A nanobody against a PucR helix-turn-helix domain

A proline at the start of a helix marks this site on the PucR C-terminal helix-turn-helix domain-containing protein from Actinomycetes. Small alanines lie nearby, with charged side chains around them.

Target sequence: MSGIARSLARGPELLATLERYYAHDMHRRNTAAALNIHPRTLDYRLQRVRQLTDVDPGSARGVRILSAVVARASSGAWTT

Starting nanobody: EVQLVESGGGLVQAGGSLRLSCVASGITLRNSPMAWYRQPPGNERDWVATIFLELTGDADSVKGRFTVSRDNAKNTLYLQMNSLEPEDTATYYCWDAFLRIWGQGTLVTVSS

Modelled complex:
């Protein structure tokens, strides 16, 4: 867990990407639109996540592990 | 309106130190993943350092010289820059990963 989080700290755009990816139920085009990027850029970033963490963000294992990392980072952060 | 405002930039000699601040308004910083980027003159923005929770990461070009930290009571992100080199000359920006917003930037000039 902390090793994965440390790896993702080196690519903060990947954290933003994962947060939106799981918020949009892993829908490729909806996620890319929300990030204002081309879907192929999303593909590249998700592959970078896999390379840095050795976890496929699109897999069931990836959802369990990576969504928990993102949830820890977002917990209690946004009060308006 | 949500804003990030950087300050603390200036002119410094090589080998010197500066501390940059990024104050958030309109939101409360707590566990939000935040990062510092820099844009050297005539170049693209480059990642410098990230903080989320108590974990940090930094780029190889600044490893051991820059430290990112956060003071939640002051709603402020910091970048402590030591052993500055002329190659560190850039406009430094803070960025909130989940809101995907940038500050206005603060200029750091390191003279040889």
């Amino acid at each position: 867990m902390s090793g994965i989080a440390r790896s993702l700290a080196r690519g903060p755009e990947l954290l933003a990407t994962l947060e939106r990816y799981y918020a949009h139920d892993m829908h490729r085009r909806n996620t890319a639109a929300a990030l204002n990027i081309h879907p192929r850029t999303l593909d590249y970033r998700l592959q970078r996540v896999r390379q840095l963490t050795d976890v496929d963000p699109g897999s069931a294992r990836g959802v369990r592990i990576l969504s928990a990392v993102v949830a820890r980072a977002s917990s209690g952060a946004w009060t308006t | 309106e949500v804003q990030l405002v950087e300050s603390g930039g200036g002119l410094v000699q090589a080998g010197g130190s500066l501390r940059l601040s990024c104050v958030a308004s309109g939101i409360t910083l707590r566990n939000s993943p935040m990062a510092w980027y820099r844009q050297p003159p005539g170049n693209e923005r480059d990642w410098v350092a990230t903080i989320f929770l108590e974990l940090t990461g930094d780029a190889d070009s600044v490893k051991g010289r820059f430290t990112v930290s956060r003071d939640n009571a002051k709603n402020t992100l910091y970048l402590q820059m030591n052993s500055l080199e002329p190659e560190d000359t850039a406009t430094y920006y803070c960025w909130d990963a989940f809101l995907r917003i940038w500050g206005q930037g603060t200029l750091v000039t390191v003279s040889s």

Numbering runs sequentially along each chain, without an antibody scheme. All structures and binding outcomes here were computed, and none was measured.

At the start, binder A35, Y37, W47 and W95 surrounded that proline, target P12, while binder D60 formed a salt bridge with target R10. Every substitution below was made in the binder, on the running best.

Design 1. L53G+E54S changed CDR2, where L53 had packed against target R72 and A73 and E54 had grazed R72. Here the pair raised predicted binding and was carried forward. The pose shifted, and both new residues made only glancing contact. Binder N31 reached target S74, while P33 traded target A73 for A16. Smaller side chains may have let the loop settle differently, though neither substitution was tested alone.

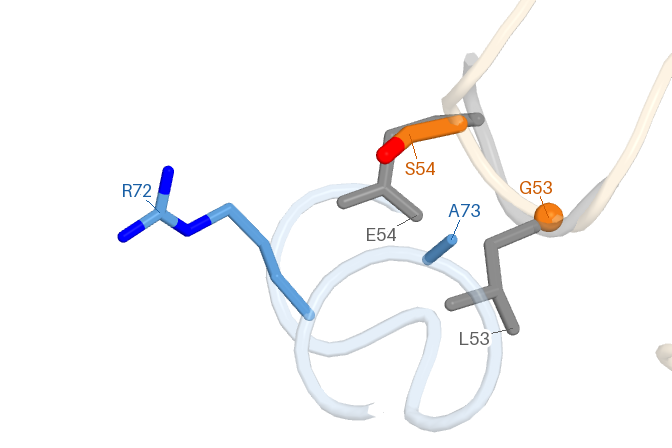
L53G+E54S near target R72 and A73, with the old binder laid onto the new pose, old side chains gray, new ones orange and target residues blue. The close-ups each come from a single predicted structure, whose polar contacts are dashed; some don't hold up in repeat predictions, and the text doesn't count them.

Design 2. F52L+F98L replaced two aromatic rings. F52 in CDR2 had covered target L15, E19, V70, A73 and S74, and F98 in CDR3 had covered A16, E19 and R20. Predicted binding trailed that of the running best. L52 kept only target A73, and L98 only R20. Leucine probably lacked the breadth to span these surfaces.

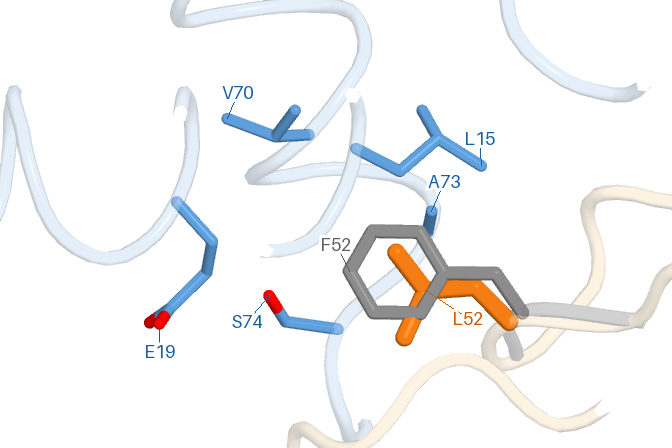
F52L beside target L15, E19, V70, A73 and S74.

Design 3. A35N+S54K+L55V+R100Y touched several patches. A35 had rested on target P12, S54 had brushed R72 and A73, L55 had packed against A5, L15 and A73, and R100 had hydrogen-bonded to the N36 backbone. These substitutions greatly weakened modelled binding. No reliable pose emerged, so the cause remained unassigned.

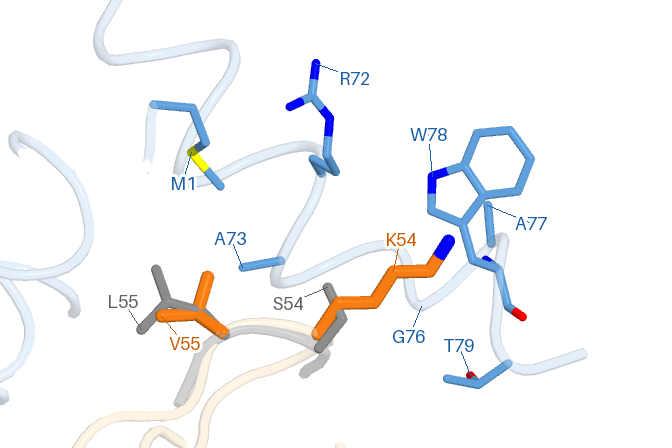
L55V and S54K laid onto the earlier pose, near target R72, A73 and W78.

Design 4. N31T+F52R altered N31 in CDR1, which had hydrogen-bonded to the backbone of target S74, and F52, which had lain across the L15 and V70 patch. The computed verdict was a large loss. The binder could not be placed confidently. A charge on that mostly nonpolar patch was plausibly costly, but N31T may have contributed.

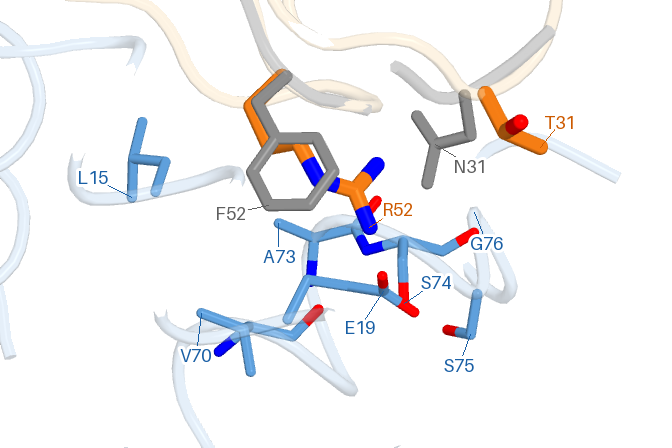
F52R and N31T laid onto the earlier pose, near target L15, V70 and S74.

Design 5. A97E lengthened a CDR3 residue that had touched only target P12. Here the substitution raised predicted binding and was kept. E97 packed against target P12, E13 and A16 and formed a salt bridge with R45. That bridge and the wider packing apparently outweighed the like charge of nearby target E13.

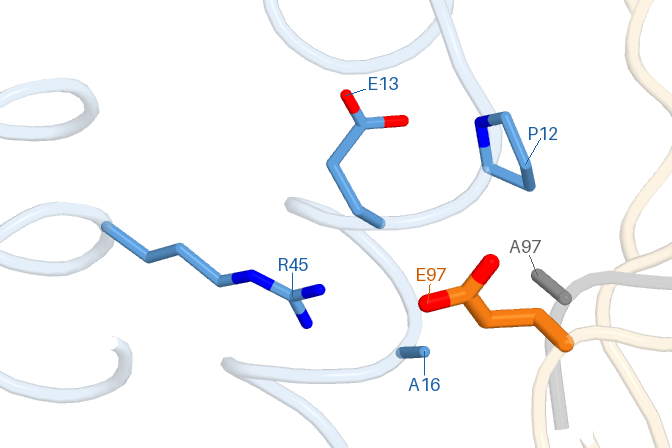
A97E among target P12, E13, A16 and R45.

Design 6. In P33L+A35V+G57Y+F98W, every side chain grew. P33 had contacted target P12 and A16, A35 had met P12, G57 had grazed A9, and F98 had spanned A16, E19, R20 and L35. Expected binding fell far below that of the running best. No dependable pose resulted. Crowding was a possible cause, although no single position could be blamed.

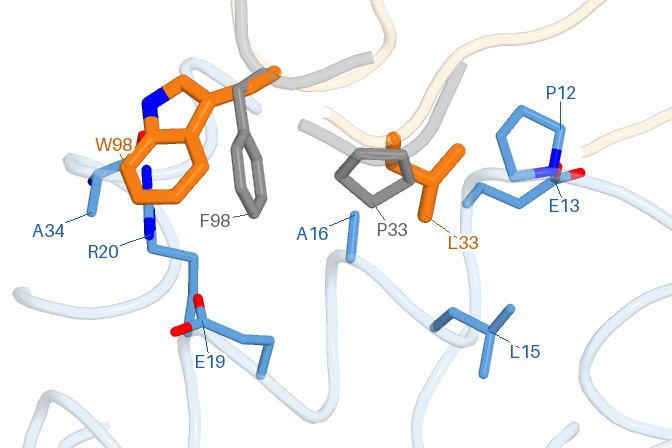
F98W and P33L laid onto the earlier pose, near target P12, A16, E19 and R20.

Design 7. P33V replaced the CDR1 proline lying against target P12 and A16. It strengthened modelled binding and joined the running best. V33 kept both contacts, and binder Y37 gained packing on target P12. Valine may have seated the neighboring framework better while remaining compact and nonpolar.

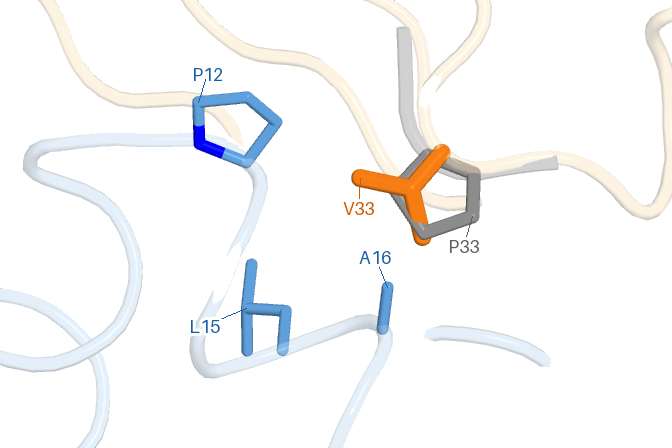
P33V beside target P12, L15 and A16.

Design 8. L29V shortened a CDR1 residue with no steady target contact. The predicted verdict was neutral, and the running best stood. V29 also stayed off the target, which probably explained the indifference, although binder R100 picked up contact with target N36.

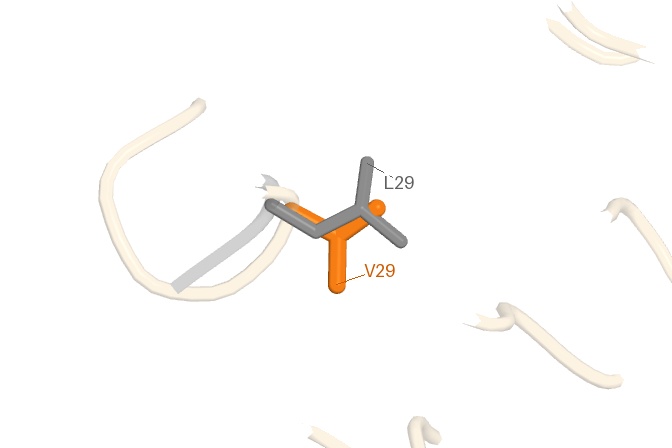
L29V, with no target residue close enough to be drawn.

Design 9. E97K+F98Y reversed the charge that had paired with target R45 and added a hydroxyl to the ring covering A16, E19, R20 and L35. Here predicted binding dropped sharply. No convincing pose was found. Lysine could not have kept the salt bridge and might have repelled R45, but the tyrosine's share was unknown.

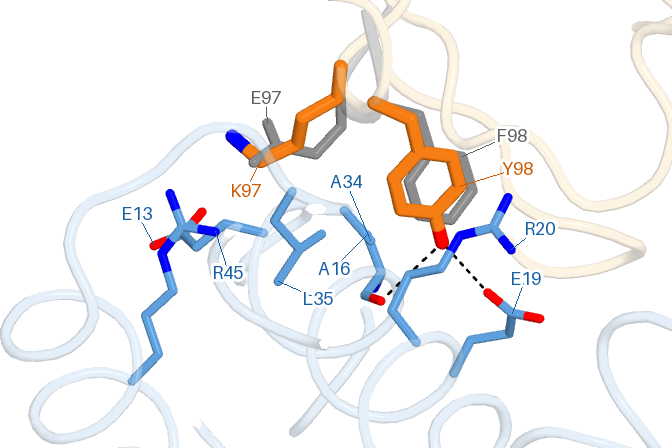
E97K+F98Y near target E13, E19, R20 and R45.

Design 10. R30N+G53T+E97P+R100T spanned all three CDRs. R30 had made no steady contact, G53 had grazed target A73, E97 had bridged to R45, and R100 had lain near that same arginine. Modelled binding lagged far behind that of the running best. In a shifted pose, T53 hydrogen-bonded to the target A73 backbone, but binder S54 lost its own bond there. P97 retained only target A16, and T100 scarcely reached N36. The missing salt bridge was one likely contributor.

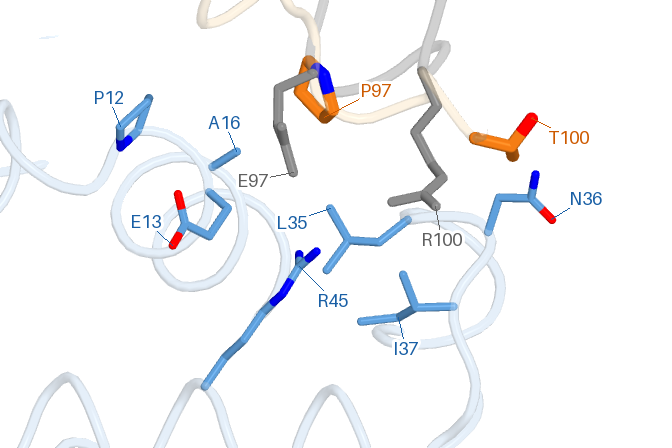
E97P and R100T near target A16, N36 and R45.

Design 11. L29V+N31S+S54G+L99T included three positions without steady contacts. The fourth, S54, had shared a backbone-to-backbone hydrogen bond with target A73. The set strengthened predicted binding and was carried forward. G54 kept that bond, which needs no side chain. Binder V33 gained target L15, L55 gained W78, and the F98 backbone hydrogen-bonded to N36. Subtle loop adjustments may have helped, but no substitution could take sole credit, and L29V alone had been neutral.

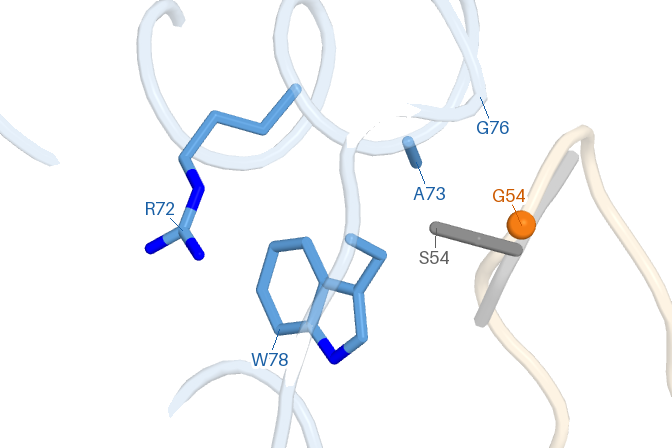
S54G near target R72, A73, G76 and W78.

Design 12. L55W+E97N changed the leucine nestled among target A5, A9, L15, A73 and W78, and the glutamate paired with R45. The computed verdict was a heavy loss, with no trustworthy pose. Tryptophan may have been too bulky, and neutral asparagine could not form a salt bridge. Either could have sufficed.

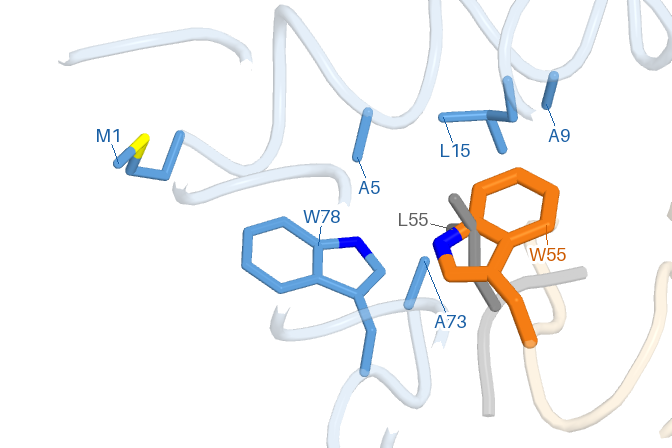
L55W among target A5, A9, L15, A73 and W78.

Design 13. E97W put a large ring where glutamate had met target P12, E13, A16 and R45. Here one substitution greatly lowered predicted binding and left the pose uncertain. Since uncharged alanine had been tolerated earlier, bulk probably added to the cost of losing the salt bridge.

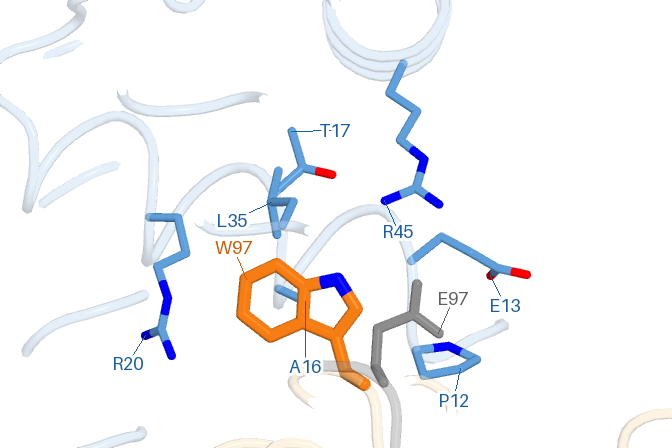
E97W laid onto the earlier pose, near target P12, E13, A16 and R45.

Design 14. R100I replaced the CDR3 arginine that had packed against target N36 and I37, close to the like charge of R45. Expected binding fell well short of the running best. I100 only brushed target N36, and binder W47 and T50 rearranged their contacts along target A9 to P12. Arginine's long, polar side chain apparently offered more than any relief from repulsion.

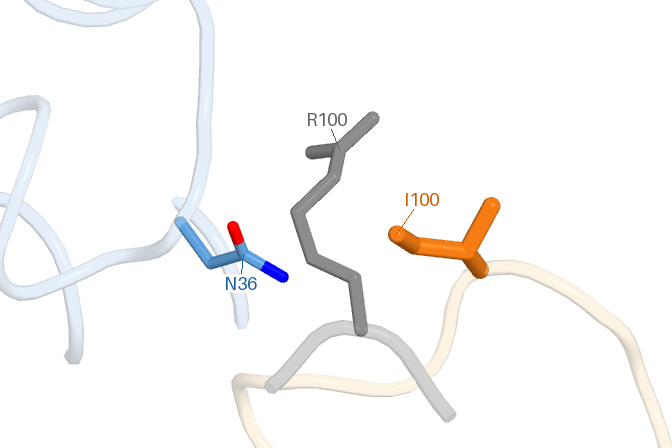
R100I near target N36, with the old binder laid onto the new pose.

Design 15. G54L+L55A+T56K+R100P rewrote much of CDR2 and one CDR3 position. G54 had bonded to the target A73 backbone, L55 had filled the patch between A5 and W78, T56 had grazed A9, and R100 had met N36 and I37. Together they severely weakened modelled binding. No pose was reliable. Lost packing at positions 55 and 100 was a plausible explanation, though the effects could not be separated.

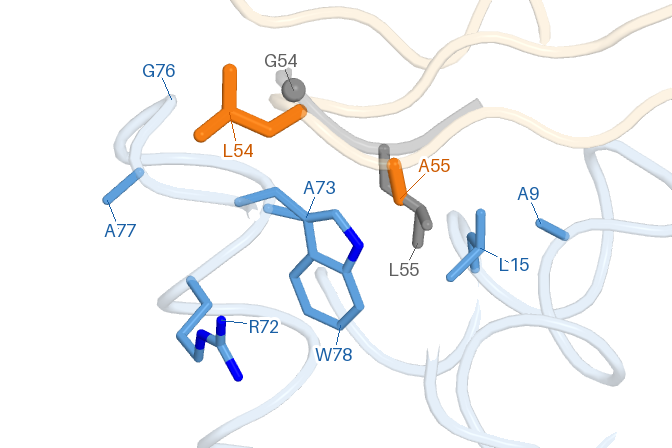
L55A and G54L laid onto the earlier pose, near target L15, A73 and W78.

Design 16. F52L+R100K conserved the nonpolar character facing target L15, E19, V70, A73 and S74, and the positive charge beside N36 and I37. The predicted verdict was a loss. L52 held target L15, V70 and A73 but gave up E19 and S74. K100 hydrogen-bonded to the target L35 backbone in place of arginine's packing, and binder F98 lost its bond to target N36. Similar chemistry apparently did not compensate for different shapes.

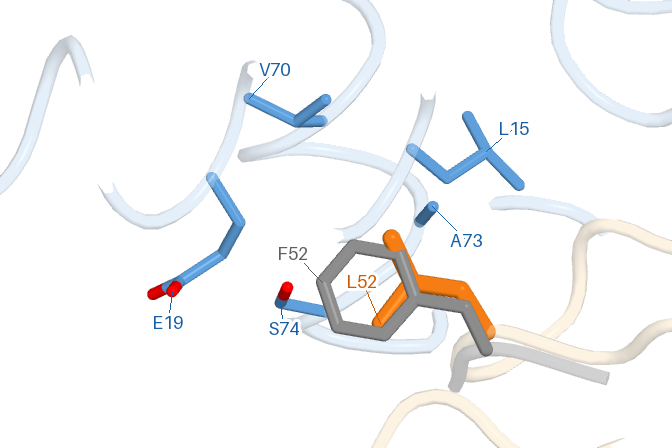
F52L beside target L15, E19, V70, A73 and S74.

Design 17. F52S+F98N put small polar residues in place of the rings covering the target's L15 to S74 contact patch and its A16, E19, R20 and L35 surface. Here predicted binding fell steeply, and no credible pose remained. The loss exceeded that with two leucines, suggesting that nonpolar coverage mattered at one or both positions.

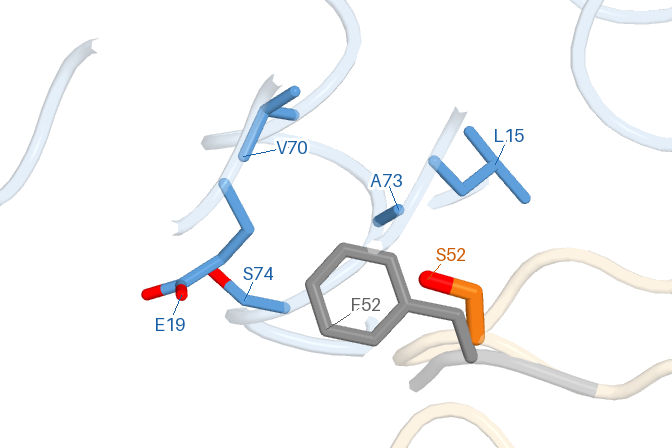
F52S laid onto the earlier pose, near target L15, V70 and A73.

Design 18. G53P replaced a CDR2 glycine that had only skimmed target A73 and S74. Computed binding ranked far below that of the running best, without a settled pose. Such light contacts did not explain the result. Proline may have forbidden a backbone shape needed to position binder F52 and L55.

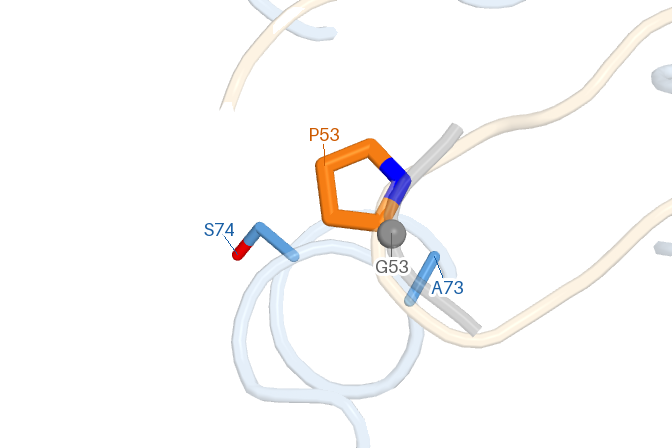
G53P laid onto the earlier pose, beside target A73 and S74.

Design 19. L55I+G57K changed the leucine contacting target A5, A9, L15, A73 and W78, and a glycine grazing A9. The pair greatly weakened predicted binding, and placement was uncertain. Isoleucine's branching may have fitted poorly, or lysine may have been unwelcome near target R6 and R10.

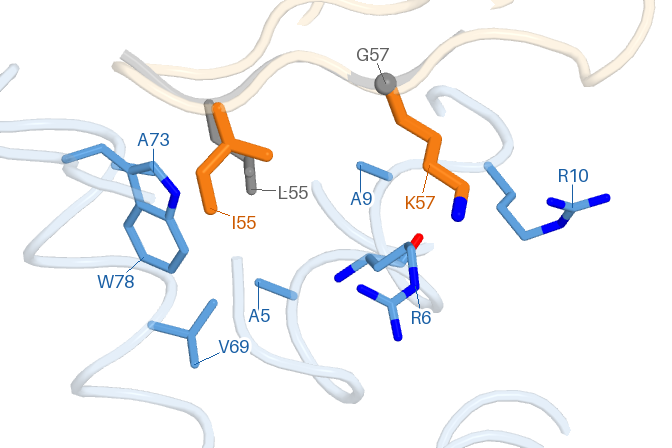
L55I+G57K laid onto the earlier pose, near target R6, A9, R10 and W78.

Design 11 was the overall best, with a confidently modelled interface and predicted binding far above the start. It carried L29V+N31S+P33V+L53G+E54G+A97E+L99T.

Final nanobody: EVQLVESGGGLVQAGGSLRLSCVASGITVRSSVMAWYRQPPGNERDWVATIFGGLTGDADSVKGRFTVSRDNAKNTLYLQMNSLEPEDTATYYCWDEFTRIWGQGTLVTVSS

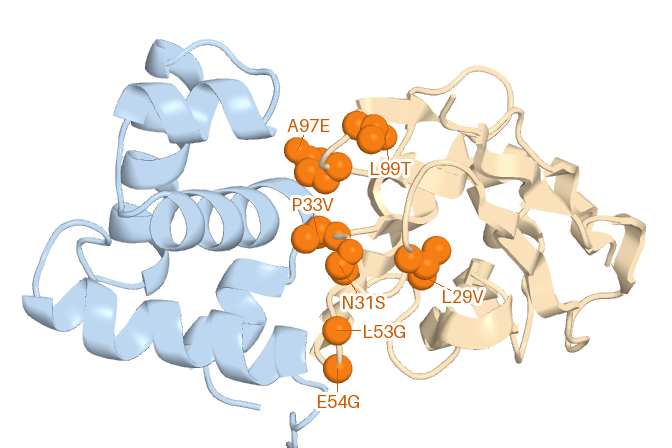
The final complex, with the target pale blue, the binder pale orange and side chains that differ from the start as orange spheres.

The predictions favored compact nonpolar residues, binder V33 and A35, against target P12, surrounded by Y37, W47, T50 and W95. They favored phenylalanine at 52 over target L15, V70 and A73, and at 98 over A16, E19, R20 and L35. Leucine at 55 suited the patch beside target W78, although it was never changed alone. Glycines at 53 and 54 accompanied the best CDR2 fit, with a backbone hydrogen bond from 54 to target A73.

At the edges, the predictions favored glutamate at binder 97 for target R45 and arginine at 100 for target N36 and I37, despite nearby like charges. Binder D60, never varied, supplied the salt bridge to target R10. The clearest things to avoid were tryptophan at 97, isoleucine at 100 and proline at 53. Combinations that shrank the phenylalanines or replaced L55 were also disfavored.